Mutations in a nanobody designed against an archaeal isochorismatase-like protein

The target was an isochorismatase-like domain-containing protein from Archaea.

Target sequence: MLLLIDVQRGFVSARTEHAVQRIRDLLDCPFGTVVATRFVNVPGSPYRELMGWTGMSSPPDTDLLDFVEERADAVIEKHLYTAVGGRLLALLQERGAGTVYIAGFDTDCCILKNAEDLFERGIPCRVLMHYTASNGGPASEDAARTVLMRSIGSAGVIDGPIGPSDI

Starting nanobody, numbered sequentially along the chain: QVQLVESGGGLVQAGGSLRLSCAASRSIFSKYIIGWYRQAPGKQRELVADITTNGITEYADSVKGRFTIARDNAKNTAYLQMNSLKPEDTAVYYCNAYTRFSGSDDLWGQGTQVTVSS

Structure prediction before any mutation:
């Protein structure tokens, strides 16, 4: 299973746009199931109340990129960092998924949180760092790599590009 | 609405120096990470340098040791000191201000031309 985190118009920026083509190329790999998440910053969210951030509230910012929406077998809307909950866990069981591959935005936020939540559930996961990016920039991506290497182990962090034979 | 205005571009001989400035129209500079990007004709825009709100800097490998980014939050201005300029540094240089949240919050200047003659 590929878990494609928050590949949405409003998360594309000068710091993340290089990952868009990489993610497009990744979708040519023979993943059995592609699950996309869609973040929406709803009224009353901790992003608004604790951080003063009101972005990602409505279209077009909240729209999945077209090629993601076309490929995804399922879309999970989420209002927080994690998508790891009843629906995702049911999809994993239904599809007989072994390892969960993780790509998308942002490396140090939603990617990190979902990887650690899967880890705590005992679900094998691989963060595909080459296919992630952060709106916090390269320093945020490096920090996420350091944390993930420790928190989920080095085998769970893939730095280089992958090909179809690696699935 | 906040505007960013670049200045300090121009024509310079190889081995010379230029100092670019990026000024914000309002007192919001301290909330933003400031970056400099450049784009040569027919090439993709690339990050040159950025500086965080608390002064942590990052540089592209091609400019390390030659370029220095700095910020003066009191003046709402960031600077790019470009030393030992090469013809390969010829591009339009853009100032960017961003937060850590999303691309829709980004601010961009109109760009300033830097031309390095051999």

All structures, and every gain, loss or tie described here, were computed rather than measured.

Round 1 tested D106→E in the binder's CDR3. The starting design, the first incumbent, had no reliably modelled position on the target, so D106 had no assignable contacts. Benchmarked against it, the variant ranked about equally for predicted binding and was not retained. E106 lay against target S13 and formed a salt bridge with target R15. The longer acid may have reached this loop more easily, but without a net benefit.

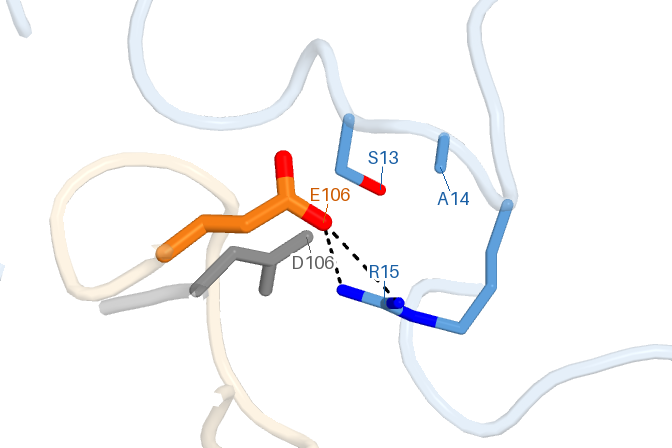
Binder D106→E near target S13, A14 and R15, with the old side chain gray, the new one orange and target residues blue. The close-ups each come from a single predicted structure, whose polar contacts are dashed; the discussion ignores those that don't recur across predictions.

Round 2 changed the same unplaced aspartate by D106→T. Bearing this mutation, the binder was predicted to bind less strongly. Its placement remained uncertain, although the comparison with glutamate suggested that a negative charge was useful here.

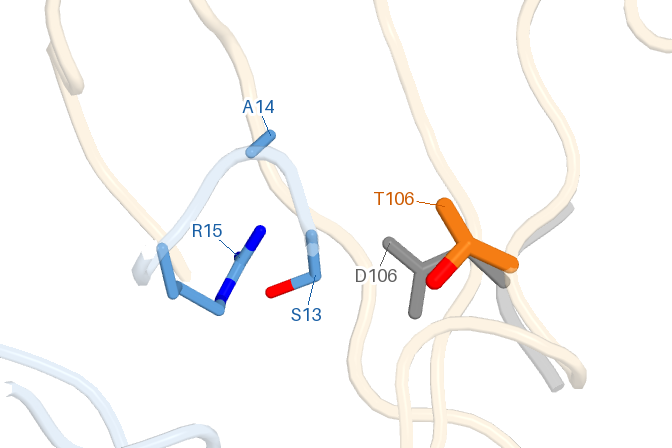
Binder D106→T near target S13, A14 and R15.

Round 3 introduced E58→L in CDR2, where the glutamate had no established partner. The variant's predicted affinity decreased. Leucine replaced a charge with a hydrophobic group, but no dependable complex emerged to explain the loss.

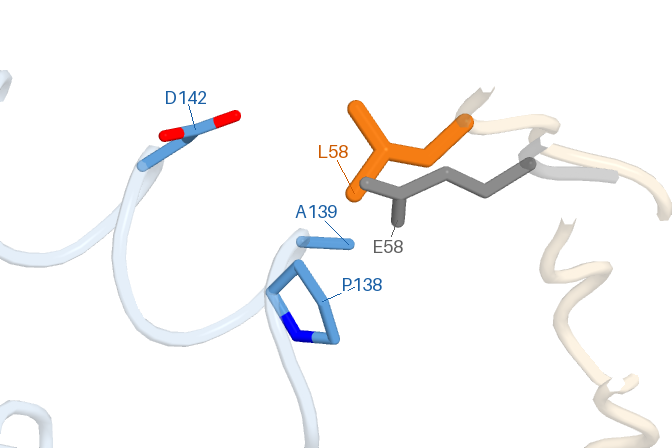
Binder E58→L near target P138, A139 and D142.

Round 4 combined Y98→Q/S102→T at CDR3 positions whose contacts were likewise unknown. The computed result was a loss in binding. The binding mode stayed unresolved, and removing the aromatic ring could not be separated from adding the branched side chain.

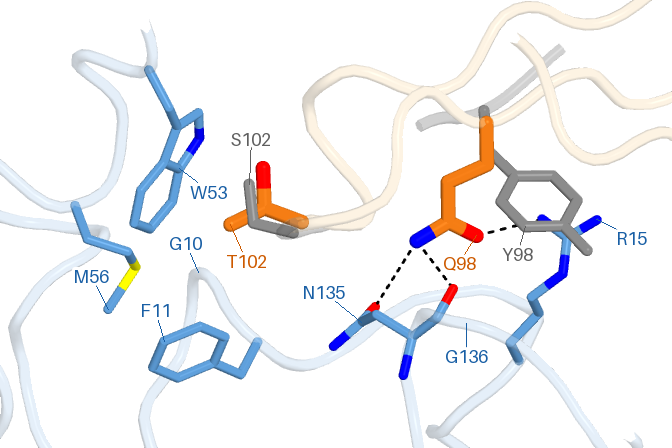
Binder Y98→Q/S102→T near target F11, R15, W53 and N135.

Round 5 applied S102→D/S104→W to CDR3 serines with no defined contacts. Against the incumbent, the variant ranked lower for predicted binding. It added both charge and bulk to the loop and still lacked a credible placement.

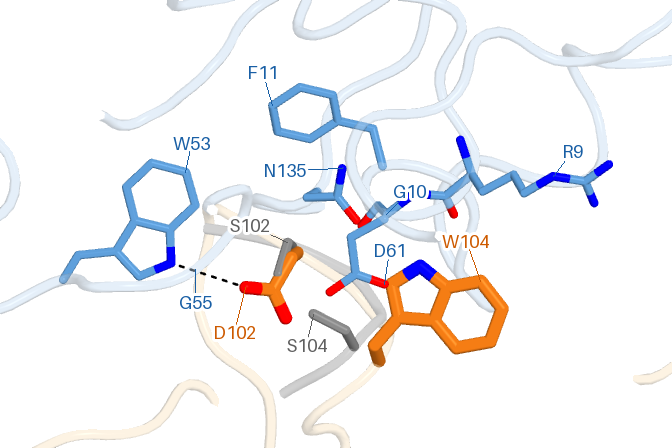
Binder S102→D/S104→W near target R9, G10, F11 and W53.

Round 6 made G103→F, at a CDR3 glycine with no known partner. With this mutation, the binder was expected to bind more weakly. No reliable contacts appeared; the loop may have needed glycine's small size or backbone freedom.

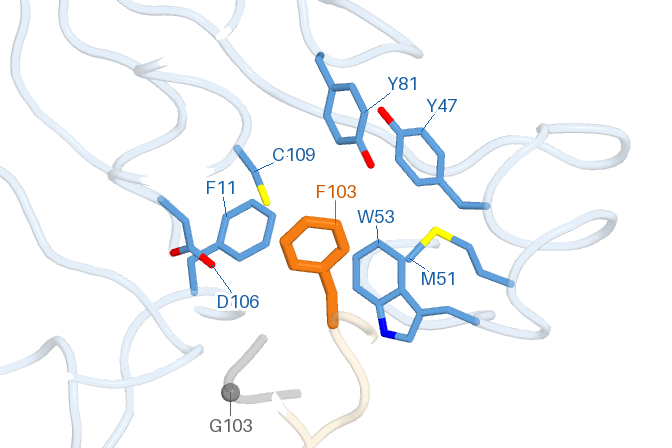
Binder G103→F near target F11, M51, W53 and Y81, with the old binder laid onto the new pose.

Round 7 tested T99→Q/F101→V in CDR3, where neither original residue could be located on the target. Modelled affinity fell. The pair lengthened a polar side chain and shrank a hydrophobic one, but the complex was too uncertain to implicate either.

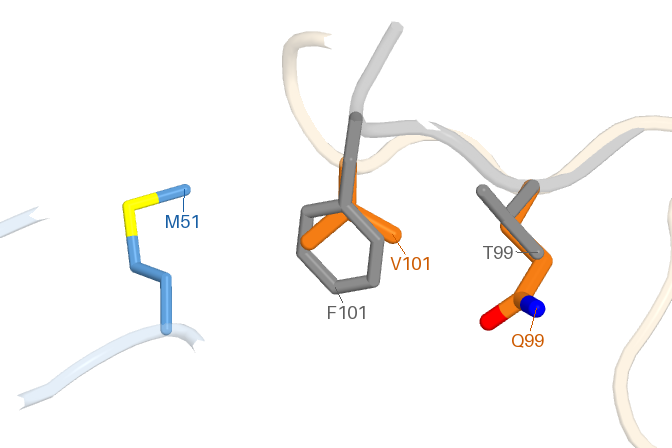
Binder T99→Q/F101→V near target M51, with the old binder laid onto the new pose.

Round 8 paired Y98→F/R100→D, again at CDR3 residues without assignable contacts. The prediction was a loss in binding. Removing the hydroxyl and reversing the charge left the placement unsettled, and the starting design remained the incumbent.

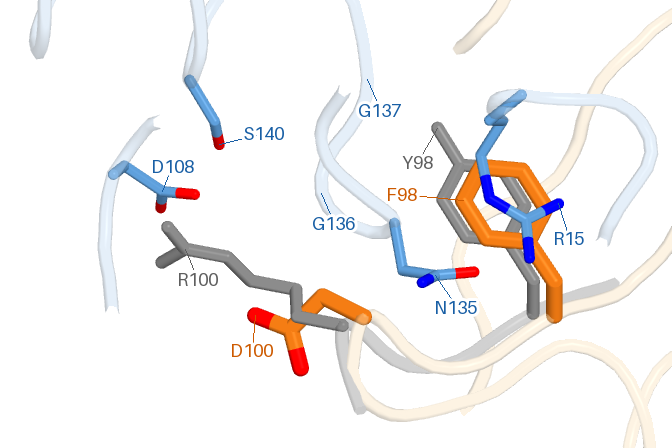
Binder Y98→F/R100→D near target R15, N135, G136 and G137.

Round 9 introduced S102→P at a CDR3 serine that had no established contacts. Compared with the incumbent, the variant ranked far higher for predicted binding and replaced it. The complex was now well defined: P102 packed against target F11, W53 and N135, and its backbone hydrogen-bonded to W53. Proline probably held the loop in a suitable shape while presenting a compact nonpolar ring to the aromatic residues.

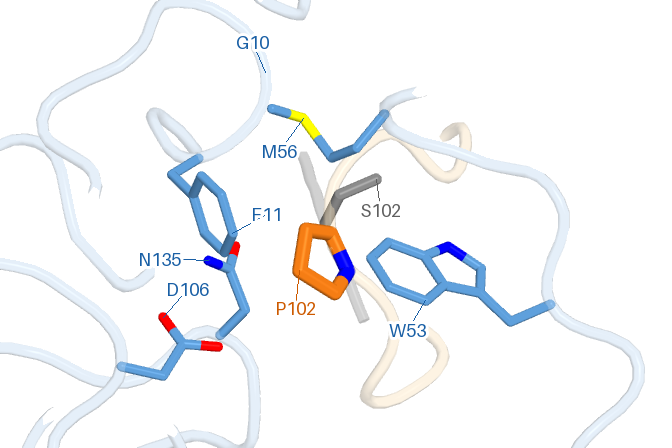
Binder S102→P near target F11, W53, M56 and N135.

Round 10 tested P102→Y, replacing the proline that rested on target F11, W53 and N135. Carrying tyrosine, the binder was predicted to bind less strongly, and proline was kept. Y102 still touched F11 and W53 and gained a hydrogen bond to the target's D106, but lost the N135 contact and the backbone bond to W53. Binder F101 also left W53, and binder G103 lost its backbone hydrogen bond to target G10. The larger, less constrained residue seemed to have displaced its neighbors.

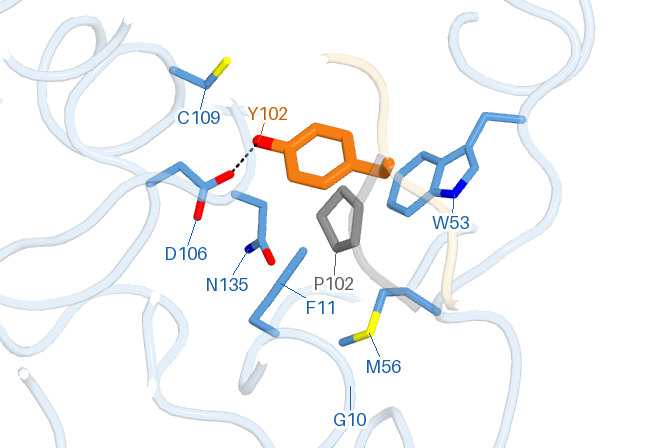
Binder P102→Y near the target's F11, W53, D106 and N135.

Round 11 made R100→G in CDR3, where the arginine only grazed target N135 and G136. Predicted affinity increased, and the variant became the incumbent. Glycine was just as marginally in contact, so the contacts did not explain the gain. It may have eased the backbone conformation near P102 or removed a bulky charge that contributed little.

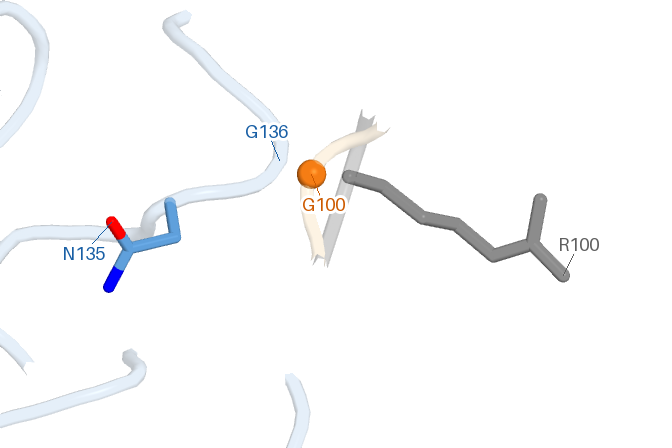
Binder R100→G near target N135 and G136.

Round 12 applied Y98→R to a CDR3 tyrosine lying against target R15, G136 and G137. The computed outcome was a large loss in binding, and the mutation was discarded. R98 still touched R15, bringing positive charges together, but no longer met the glycines. Repulsion and loss of the flat ring probably outweighed the contacts gained elsewhere, binder I33 with target G136 and a salt bridge from binder D50 to R15.

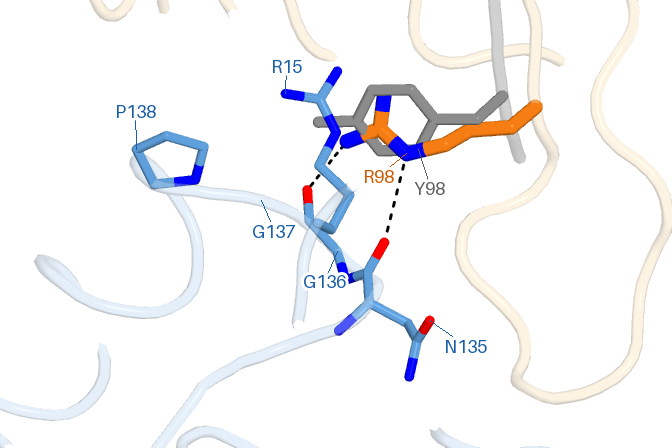
Binder Y98→R near target R15, G136 and G137.

Round 13 combined I56→D/F101→I. In CDR2, I56 brushed target A139, while in CDR3, F101 packed against target M51 and W53. Set against the incumbent, the variant ranked far lower for predicted binding and was dropped. Neither new residue kept a stable contact. Binder E58 also lost target A139, P102 lost target N135, and G103 lost its bond to target G10. Isoleucine may have been too short to replace the aromatic ring, though aspartate beside a nonpolar residue could also have contributed.

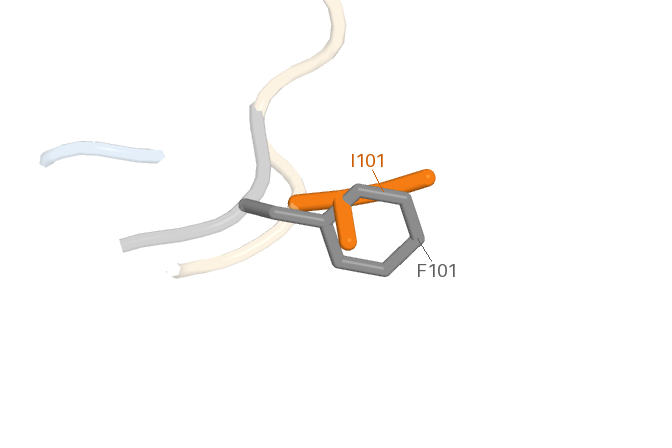
Binder F101→I, with the old binder laid onto the new pose and no target residue close enough to be drawn.

Round 14 tested E58→T/D106→E. Binder E58 lay against target P138 and A139, near the like-charged target D142, and binder D106 formed a salt bridge with target R15. With both mutations, the binder was expected to bind more strongly, and it became the incumbent. T58 kept the P138 contact without the charge conflict. E106 no longer paired with R15; it packed against target S13 and A14 and hydrogen-bonded to the A14 backbone. Binder D50 took up a salt bridge with R15, and binder I33 met R15 and target G136.

Relief of repulsion and rearrangement around R15 were both plausible causes. Neither mutation was isolated in this background, and in the starting design D106→E had been neutral while removing the charge with E58→L had been unfavorable.

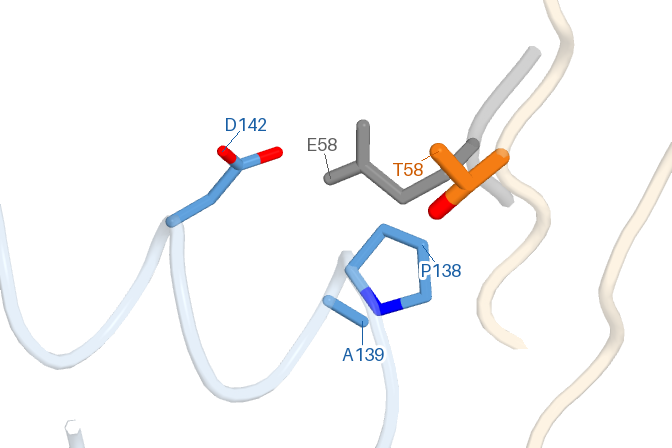
Binder E58→T near target P138, A139 and D142.

Round 15 introduced G100→P, at the glycine that lightly touched target N135 and G136. Predicted affinity decreased sharply, so glycine stayed. Proline made the same faint contacts, but binder I33 lost target R15 and G136, and the R15 salt bridge passed from binder D50 to E106. The rigid ring probably denied the loop a conformation that glycine allowed.

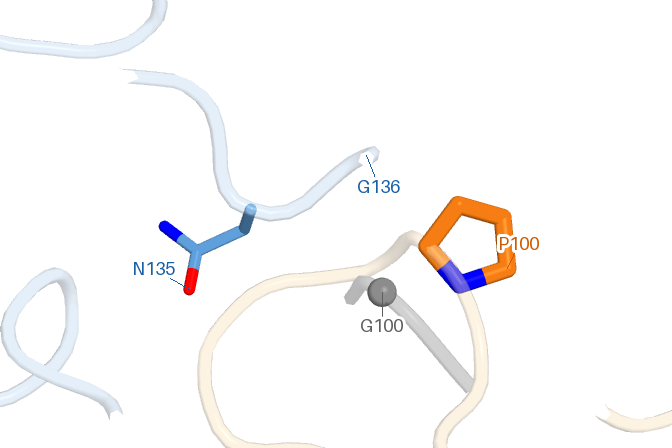
Binder G100→P near target N135 and G136.

Round 16 paired P102→T/G103→I. P102 packed against target F11, W53, M56 and N135 and made a backbone hydrogen bond to W53, while G103 bonded backbone to backbone with target G10. The prediction was a large loss in binding, and the incumbent stood. T102 touched G10, F11, W53 and M56 but lost N135 and the hydrogen bond. I103 kept the G10 bond and added packing against target G10, V12 and S13, while binder E106 lost its packing on S13 and A14. The branched residues may have reshaped the loop and crowded E106, but their effects were not separable.

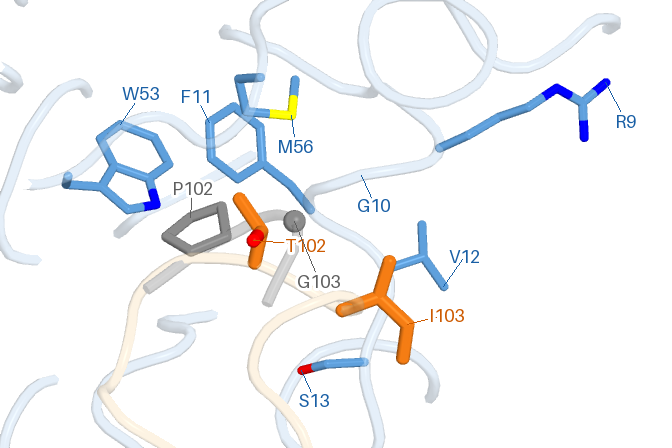
Binder P102→T/G103→I near target G10, F11, V12, S13 and W53.

The best design overall was that of round 14, carrying E58→T/R100→G/S102→P/D106→E. It ranked far above the start for predicted binding and had a confidently modelled interface.

Final sequence: QVQLVESGGGLVQAGGSLRLSCAASRSIFSKYIIGWYRQAPGKQRELVADITTNGITTYADSVKGRFTIARDNAKNTAYLQMNSLKPEDTAVYYCNAYTGFPGSDELWGQGTQVTVSS

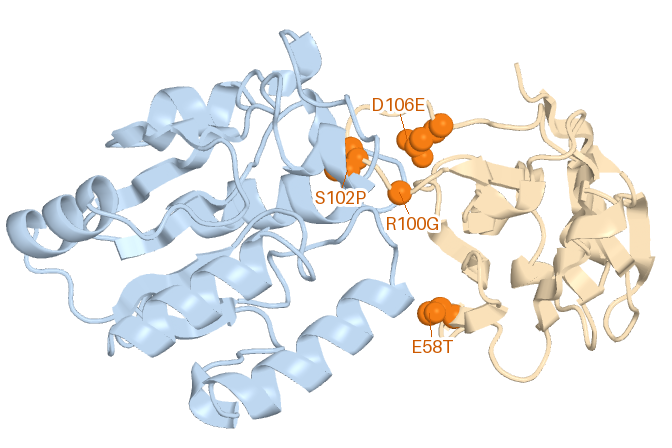
The final complex, with the target pale blue, the binder pale orange and side chains that differ from the start as orange spheres.

The predictions favored a precisely shaped CDR3 against the target's nonpolar F11, M51, W53 and M56. Proline at binder position 102 gave the largest gain, and glycine at 100 added to it. An aromatic F101 and a small G103, backbone-bonded to target G10, completed this segment. Around target R15, the preferred design used the ring of binder Y98, which also hydrogen-bonded to target N135, together with nonpolar I33, acidic D50 and a hydrogen bond from N96. A glutamate at binder 106 suited the adjoining S13–A14 loop, and a small neutral threonine at 58 suited target P138, although these were favored only as a pair.

Contacts never tested by a single mutation included binder I56 on target A139 and those of the framework: Y37 and W108 on target A14, L47 on target P138, and R45 in a salt bridge with target E17. The predictions argued against a positive charge at binder 98 beside target R15, proline at 100, bulk at 103 and replacement of P102, even where such mutations created new contacts.